# Binding a mixed polar and hydrophobic face of oat thaumatin-like protein 2

This site on thaumatin-like pathogenesis-related protein 2 from Avena sativa sets charged side chains beside exposed hydrophobic ones. A binder has to cover the nonpolar patches while compensating the polar groups it takes out of water. All structures and binding effects described here are computed, not measured.

Target sequence: ATFRITNNCGFTVWPAGIPVGGGFQLNSKQSSNINVPAGTSAGRIWGRTGCSFNNGRGSCATGDCAGALSCTLSGQPATLAEYTIGGSQDFYDISVIDGYNLAMDFSCSTGVALKCRDANCPDAYHHPNDVATHACNGNSNYQITFCP

Starting minibinder, 93 residues: VEIVDNHTIIVTFDGNKIRLTFEELENGVLSLIKIEPVELYGVKEVAVMASYSDNGKTVRINVFLDGKPETFVVEVDKDEDGKSKFDKEIYEQ

Structure prediction before any mutation:
């Protein structure tokens, strides 16, 4: 599956993904892709703000993953795009249980578009027992837009 | 939910049993690494989402059996060496 990440903010974002994606700089109005292998379970993608890195080490104001440019663990506060790339169906949601740091739209090519434009957005998980996960067809592609 | 060991649980959904194995990350978070269907009755596909907090206190587990969902929330605690372990299933009431 391809996740197309678009930064529509007026500032730089540093998208991150685990277990797939690592982390990278994405300037205002640019797009980049994260290619997620079929069968990837329990993945997450988020955006980091206010980062400064030297040789892949530094810090971010939000979403910071222990000072690494390329994340191997999650950071907070962070608006999370969560997914499992299954067989015949994929599953995806937005979660703000670990906080809210950026407005985000998250859509599946064969499913509904999820929108989280403030900390109280109704499409997201706010508590673990909420029911906010959606399904779409297998072999779908995804779009994540920061500051939609 | 049956806790098998510190990083392994078995969830039961409509009589079906799925073993889930986690690894502890550098920040103490339990991250899902293995999904093993151990008893299935007419189920063709199993998919699992797991969502953990950075502080590692809870894991939300969504199990999809042929797309039919069930949710489990499991609390995570520390053992005597400071390593993470699953503790108990919790409810949001």
């Amino acid at each position: 599956a391809t996740f197309r990440i678009t930064n529509n903010c007026g500032f730089t974002v540093w998208p991150a993904g685990i277990p797939v994606g690592g982390g990278f700089q994405l300037n205002s109005k640019q797009s980049s892709n994260i290619n997620v292998p079929a069968g990837t379970s329990a993945g997450r993608i988020w955006g980091r703000t206010g980062c400064s890195f030297n040789n892949g080490r530094g810090s971010c104001a939000t979403g910071d993953c222990a000072g690494a440019l390329s994340c191997t663990l999650s950071g907070q506060p962070a608006t999370l795009a969560e997914y499992t790339i299954g067989g015949s169906q994929d599953f995806y949601d937005i979660s703000v249980i670990d906080g809210y740091n950026l407005a985000m739209d998250f859509s599946c090519s064969t499913g509904v578009a999820l929108k989280c434009r403030d900390a109280n957005c109704p499409d997201a998980y706010h508590h673990p027992n909420d029911v906010a996960t959606h399904a779409c067809n297998g072999n779908s592609n995804y779009q994540i837009t920061f500051c939609p | 939910v049956e806790i098998v060991d510190n990083h392994t649980i078995i969830v039961t959904f409509d009589g079906n049993k799925i073993r889930l194995t986690f690894e502890e990350l550098e920040n103490g978070v339990l991250s899902l690494i293995k999904i093993e269907p151990v008893e299935l009755y007419g189920v063709k596909e199993v998919a699992v989402m797991a969502s953990y907090s950075d502080n590692g206190k809870t894991v939300r587990i969504n199990v999809f059996l042929d797309g039919k969902p069930e949710t489990f929330v499991v609390e995570v605690d520390k053992d005597e060496d400071g390593k993470s372990k699953f503790d108990k299933e919790i409810y949001e009431q």

The target's strands present Arg44, Glu82, Phe91 and Asp93, and its surrounding loops carry Leu73, Ile97, Asp98 and Pro128. Substitutions are always in the binder, and each design is compared with its parent, the best design up to that point.

## The central strand and its flanks

Glu26Phe/Ala47Tyr/Phe64His changes residues that rest on target Leu73 (Glu26), Phe91 (Ala47), and Phe91 and Thr133 (Phe64). Predicted binding is far weaker, and the model cannot place the binder reliably. Disturbed packing around target Phe91 is one possibility, but there are no contacts to confirm it.

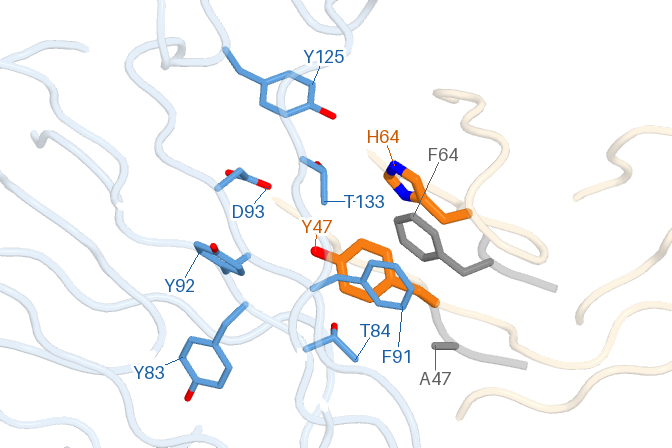
Ala47Tyr and Phe64His near target Phe91 and Thr133, with old side chains gray, new ones orange and target residues blue. These views use one predicted model apiece and draw its polar contacts as dashes; the text counts only contacts that most of the models share.

In Glu26Ile/Asn27Ile/Ser53Lys, the first two positions start against target Leu73, while Ser53 only grazes target Asp98. Computed binding goes down sharply. Lys53 forms salt bridges with target Glu82 and Asp98, but Ile27 hardly reaches target Leu73 and binder Leu25 leaves it. The new charge pairs may not repay the disturbed packing.

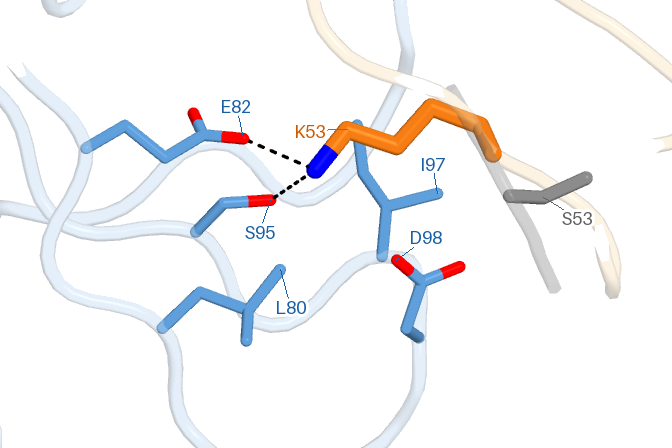
Ser53Lys with target Glu82, Ser95, Ile97 and Asp98.

Leu25Met/Asn27Tyr/Ser51Val alters neighbors of target Leu73 along with Ser51, which hydrogen-bonds to target Glu82. The design comes out far behind in the prediction, with no dependable bound structure. Valine lacks a hydroxyl, so it may leave the target carboxylate covered and short of a partner.

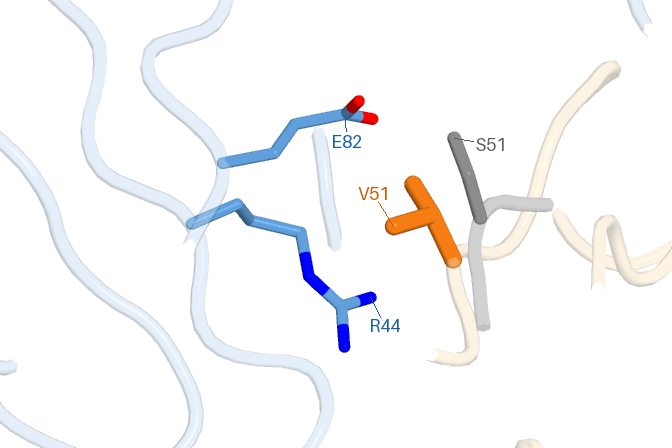
Ser51Val beside target Arg44 and Glu82.

Asn55Ile/Val73Ile/Glu92Gln replaces Asn55, which has no lasting contact, Val73 on target Pro128, and Glu92 on target Asn129. Predicted binding is stronger, and this design becomes the parent. Ile55 lies against target Asp98 and bonds to it through its backbone, Ile73 spans target Pro128 and Asn129, and Gln92 disengages. Fuller coverage of these loops plausibly explains the gain.

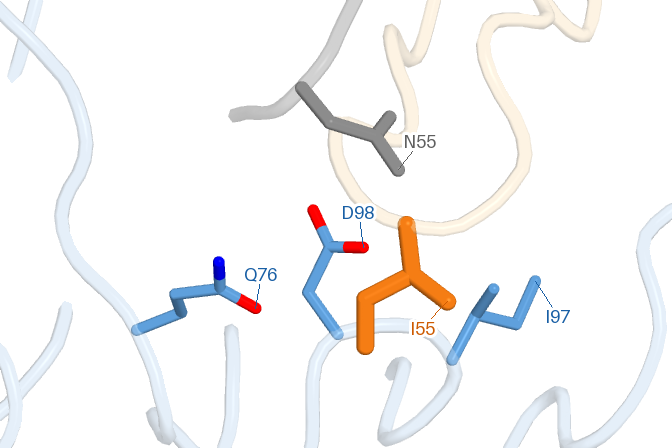
Asn55Ile near target Gln76, Ile97 and Asp98, with the old binder laid onto the new pose.

Leu32Tyr/Met49Phe/Ser51His puts rings at three strand positions. Leu32 touches target Ala42, Met49 nestles among target Glu82, Tyr83, Phe91 and Thr133, and Ser51 bonds to target Arg44 and Glu82. The combination is computed to be strongly unfavorable. No credible complex emerges, perhaps because rigid rings cannot fit this close-packed center.

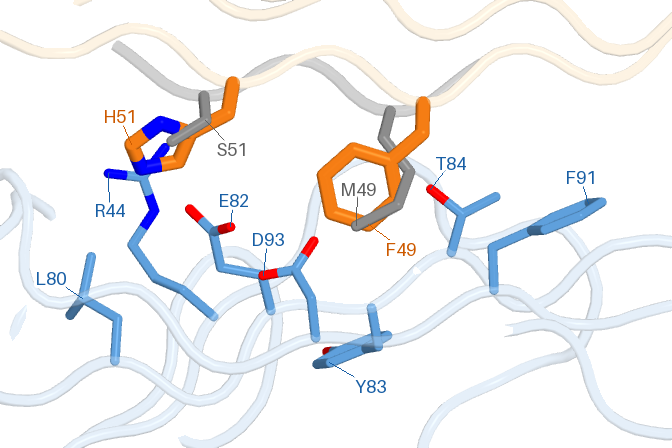
Met49Phe and Ser51His with target Arg44, Glu82, Tyr83 and Phe91.

Ser51Gln/Ile55Tyr/Gly67Phe changes the same serine, the isoleucine on target Asp98, and a glycine that skims target Gln89 and Phe91. By the model, this design is much less likely to bind. Gln51 finds hydrogen bonds to the target backbone and Tyr55 moves to target Gln76, but the binder shifts and its residues 25 to 27 leave target Leu73. The longer side chains may satisfy themselves by displacing their neighbors.

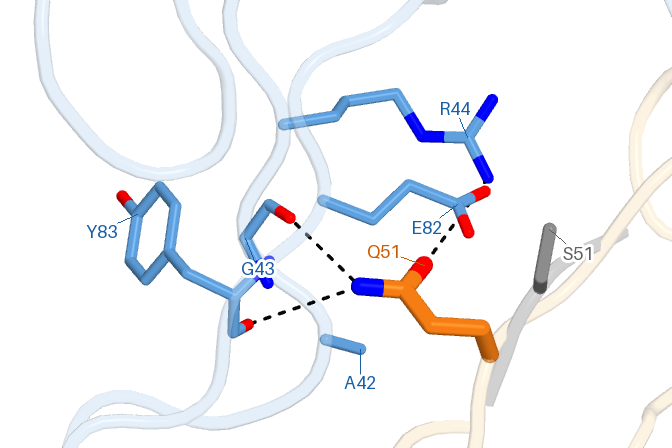
Ser51Gln among target Ala42, Gly43, Arg44, Glu82 and Tyr83.

## The target loops around Ser74 and Asp98

In Asn27Asp/Lys44Asp/Gly56Tyr, only Asn27 starts with a steady contact, on target Leu73. Computed binding goes up, and all three substitutions pass into the parent. Asp27 keeps that contact and Asp44 makes none, while Tyr56 covers target Ile97 and Pro128. This added nonpolar packing is the likeliest cause, although it is not tested alone.

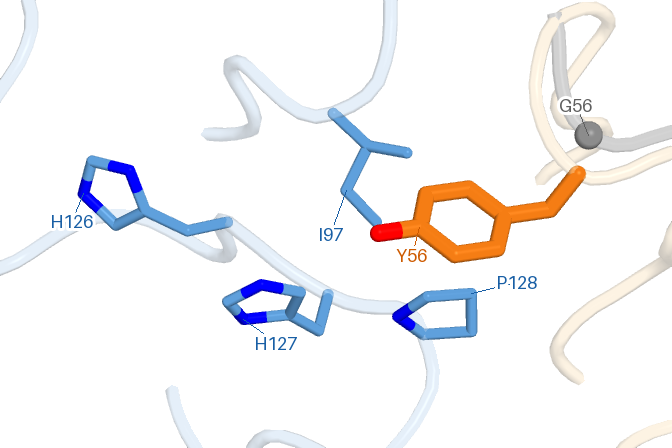
Gly56Tyr beside target Ile97 and Pro128.

Ser53Val/Asp54Arg/Gln93Phe replaces Ser53, now bonded to target Asp98, Asp54, bonded to target Gln76 and by its backbone to Asp98, and Gln93, which brushes target Val131. The design comes out behind in the prediction. Arg54 pairs with target Asp98, and Val53 and Phe93 both reach target Pro128. Losing the serine's hydrogen bond and the packing of binder Ile55 may outweigh these additions.

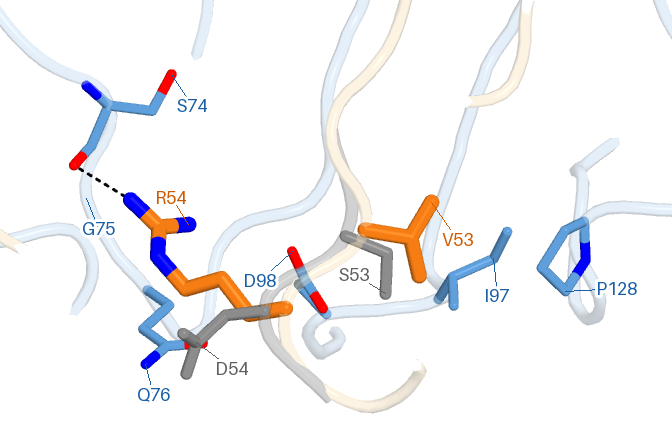
Asp54Arg and Ser53Val with target Ser74, Gln76, Ile97 and Asp98.

Asp27Asn/Val29Glu/Asp54Phe restores the asparagine at target Leu73, changes the unengaged Val29, and replaces the aspartate bonded to target Gln76 and Asp98. The set is computed to be favorable and becomes the parent. Asn27 and Glu29 hydrogen-bond to target Ser74, and Glu29 forms a salt bridge with target Arg44. Phe54 lies across target Ser74, Gln76 and Asp98, keeping the backbone bond. Both the added contacts and the removal of an acid near target Asp98 could contribute.

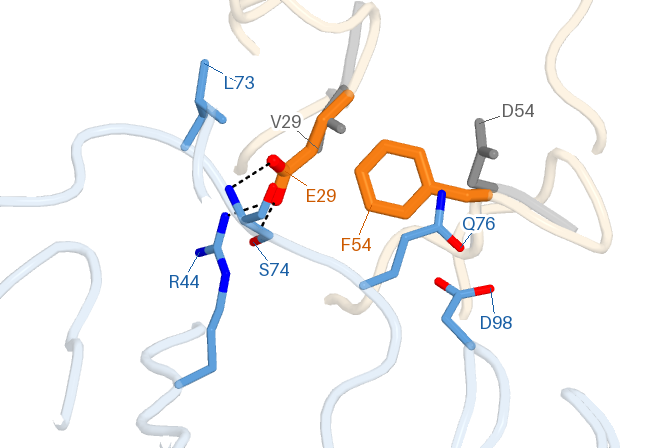
Asp54Phe and Val29Glu with target Arg44, Ser74, Gln76 and Asp98.

Ile55Lys/Val59Leu/Pro69Gln exchanges the isoleucine on target Asp98 and two residues with no stable contact. Predicted binding is essentially unchanged, so the parent stays. Lys55 loses the side-chain packing but retains the backbone bond to target Asp98, suggesting that the main chain matters most here.

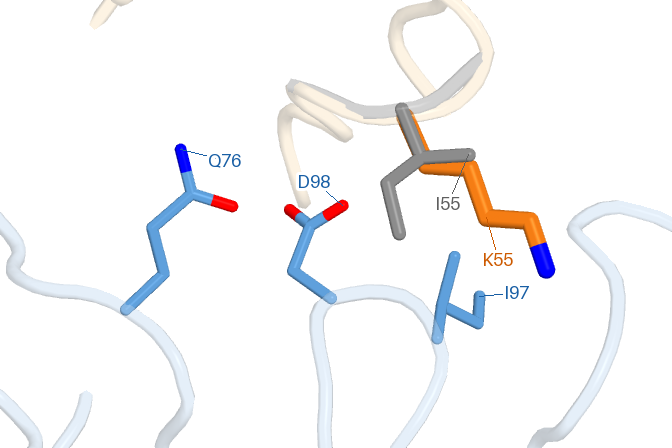
Ile55Lys near target Gln76, Ile97 and Asp98.

Glu29Gln/Phe54Lys/Phe64Tyr alters Glu29 at target Arg44 and Ser74, Phe54 across target Ser74, Gln76 and Asp98, and Phe64 on target Phe91. It comes out level in the prediction and is not kept. Gln29 hydrogen-bonds to the same partners, Lys54 keeps the backbone bond and touches target Gln76, and Tyr64 still covers target Phe91. Neither the salt bridge nor a ring at binder position 54 appears essential.

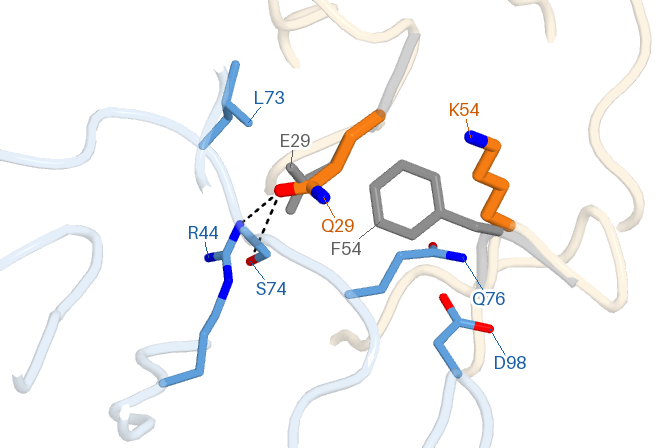
Glu29Gln and Phe54Lys with target Arg44, Ser74, Gln76 and Asp98.

Ser53Asn/Phe54Ser/Asp66Gln changes neighboring partners of target Asp98 and an aspartate at the edge of target Gln89. Computed binding goes down. Asn53 still bonds to target Asp98 and Ser54 bonds to target Gln76, but the phenylalanine's packing and the backbone bond from binder Ile55 disappear. The loop probably sits less snugly.

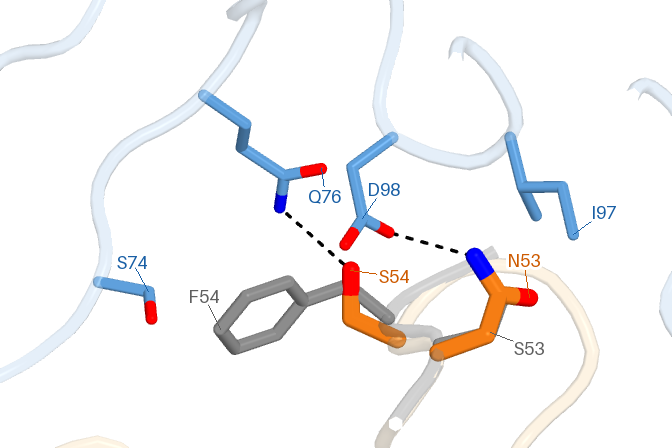
Phe54Ser and Ser53Asn beside target Ser74, Gln76, Ile97 and Asp98.

Glu29Phe/Phe54Asn/Thr58Phe replaces the partner of target Arg44, the ring over target Gln76, and a threonine just reaching target Pro128. Predicted binding is weaker. Phe29 leans on target Ile18, Arg44 and Ser74, Phe58 meets target Ile97 and Pro128, and Asn54 keeps only its backbone bond. Binder Leu25 and Asn27 lose target Leu73, so the new packing seems to come at the expense of the old.

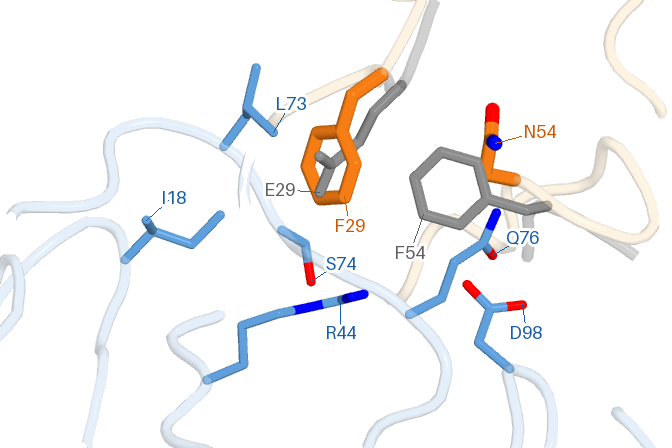
Glu29Phe and Phe54Asn with target Ile18, Arg44, Ser74 and Asp98.

In Tyr56Leu/Gly67Gln/Gln92Met, Tyr56 starts on target Ile97 and Pro128, Gly67 skims target Gln89 and Phe91, and Gln92 now rests on target Asn129. The change is computed to be about neutral, and the parent stands. Leu56 covers the same patch as tyrosine, which suggests that an aliphatic side chain suffices. Gln67 settles on target Gln89 and Met92 adds target Pro128, without evident benefit.

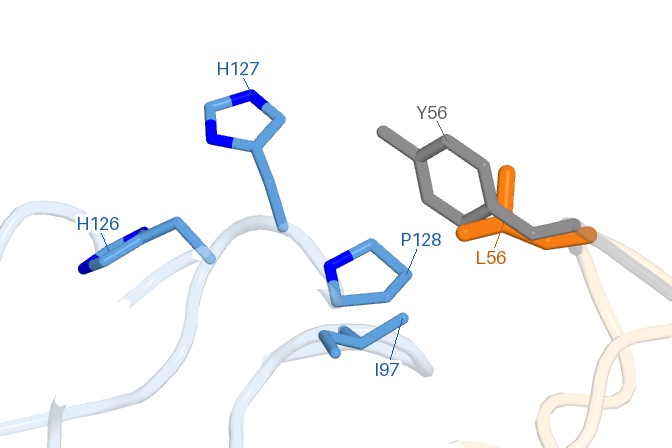
Tyr56Leu beside target Ile97 and Pro128.

Ser53Arg/Phe54Gln/Tyr56Trp rewrites the segment that bonds to target Asp98 and covers target Gln76, Ile97 and Pro128. The model makes this design far less likely to bind and finds no trustworthy placement for it. Crowding by arginine or tryptophan is a reasonable guess, though the substitutions cannot be separated.

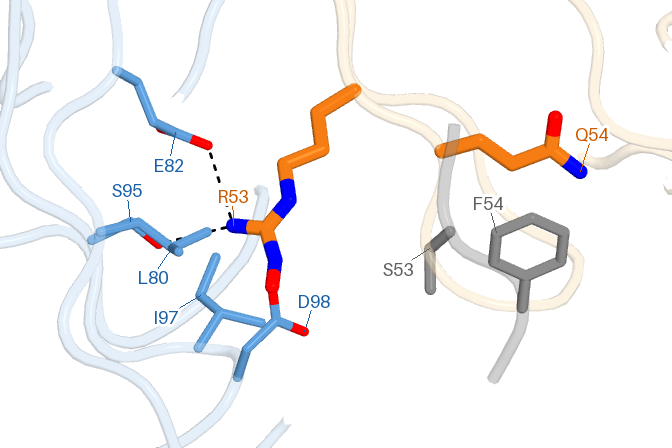
Ser53Arg and Phe54Gln near target Glu82, Ile97 and Asp98, with the old binder laid onto the new pose.

## The acidic center and the rim

Ile18Tyr/Glu29Ser/Ser51Arg changes the unengaged binder Ile18, Glu29 at target Arg44 and Ser74, and Ser51 at target Glu82. It is computed to be unfavorable. Tyr18 and Ser29 make no lasting contact. Arg51 forms salt bridges with target Glu82 and Asp93, while binder Arg60 loses its bridge to the latter, so the arginines may be competing for one acidic site.

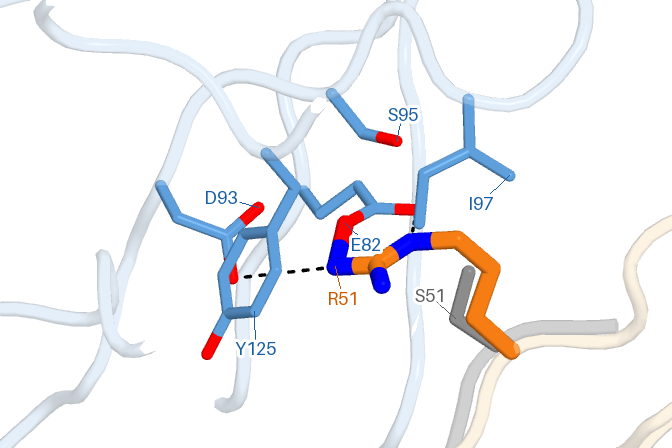
Ser51Arg among target Glu82, Asp93, Ser95 and Ile97.

Ile18Phe/Glu29Ser/Ala47Tyr again changes the unengaged isoleucine and the partner of target Arg44, this time with the alanine on target Phe91. Computed binding holds about steady, leaving the parent in place. Tyr47 touches target Gly86 and Phe91 and bonds to target Ser88, possibly offsetting contacts lost at binder positions 29 and 45. By inference, Ala47Tyr and Glu29Ser are unlikely to explain the earlier losses on their own.

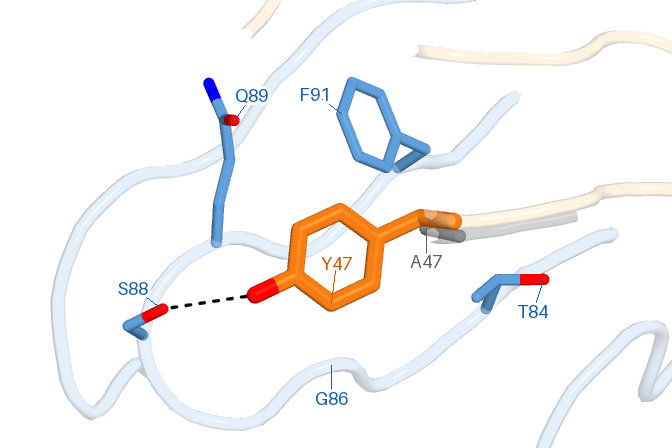
Ala47Tyr with target Gly86, Ser88 and Phe91.

Glu45Thr/Phe54Leu/Arg60Met replaces Glu45 at target Gly87 and Ser88, Phe54 over target Ser74, Gln76 and Asp98, and Arg60, which bridges target Glu82 and Asp93. Predicted binding is about the same, and the parent is retained. Thr45 nearly loses contact, Leu54 keeps most of the packing, and Met60 rests on target Tyr125. Binder Asn62 gains bonds to target Tyr125 and Thr133. These may compensate, or the lost salt bridges may barely repay their desolvation cost.

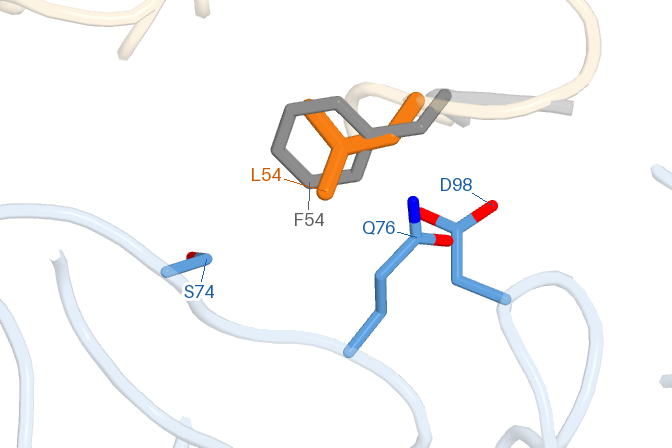
Phe54Leu beside target Ser74, Gln76 and Asp98.

Ile55Ala/Tyr56Val/Gln92Tyr shortens the side chains on target Asp98, Ile97 and Pro128 and enlarges the one on target Asn129. The design ties with the parent in the prediction and is not adopted. Ala55 keeps the backbone bond, Val56 still reaches target Pro128, and Tyr92 stays on target Asn129, which apparently is enough.

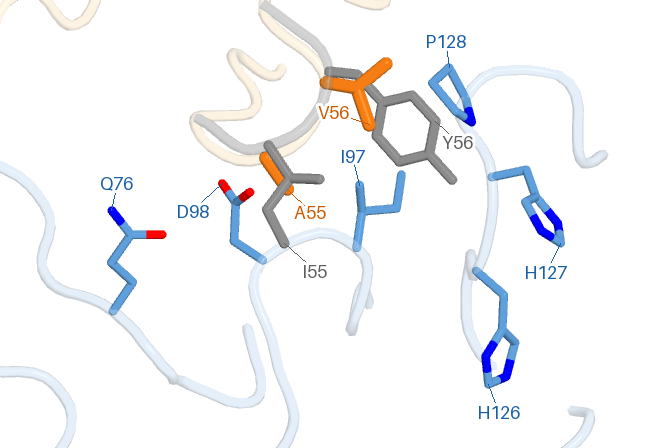
Tyr56Val and Ile55Ala with target Ile97, Asp98 and Pro128.

## The whole interface

The best design overall is Val29Glu/Lys44Asp/Asp54Phe/Asn55Ile/Gly56Tyr/Val73Ile/Glu92Gln relative to the start. Its predicted binding is far stronger than the starting design's, and its interface is modelled with confidence.

Its sequence: VEIVDNHTIIVTFDGNKIRLTFEELENGELSLIKIEPVELYGVDEVAVMASYSFIYKTVRINVFLDGKPETFIVEVDKDEDGKSKFDKEIYQQ

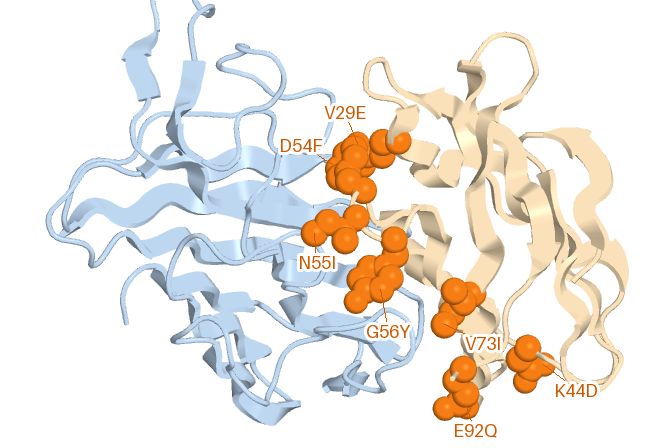
The final complex, with the target pale blue, the binder pale orange and side chains that differ from the start as orange spheres.

The predictions favor a close-fitting central strand, with binder Val48 bonded through its backbone to target Thr84, flexible Met49 against target Tyr83 and Phe91, and small hydroxyl side chains at 51 and 53 facing target Glu82 and Asp98. Every design that replaces either serine falls behind, although always alongside other substitutions.

They also favor a binder loop that holds target Asp98 through the backbone at 54 and 55. The side chain at 55 can vary. Binder position 54 accepts phenylalanine, leucine or lysine lying on target Gln76, and 56 suits tyrosine, leucine or valine on target Pro128. At the flanks, the favored arrangement keeps binder Leu25 and Asn27 on target Leu73, binder Ile73 on target Pro128, and phenylalanine or tyrosine at 64 over target Phe91.

Binder Glu29 and Arg60 complement the target's charges, yet both appear replaceable. The predictions argue against larger residues at binder positions 51 and 53, even basic ones that reach the target's acids, and against new contacts that pull the binder off target Leu73.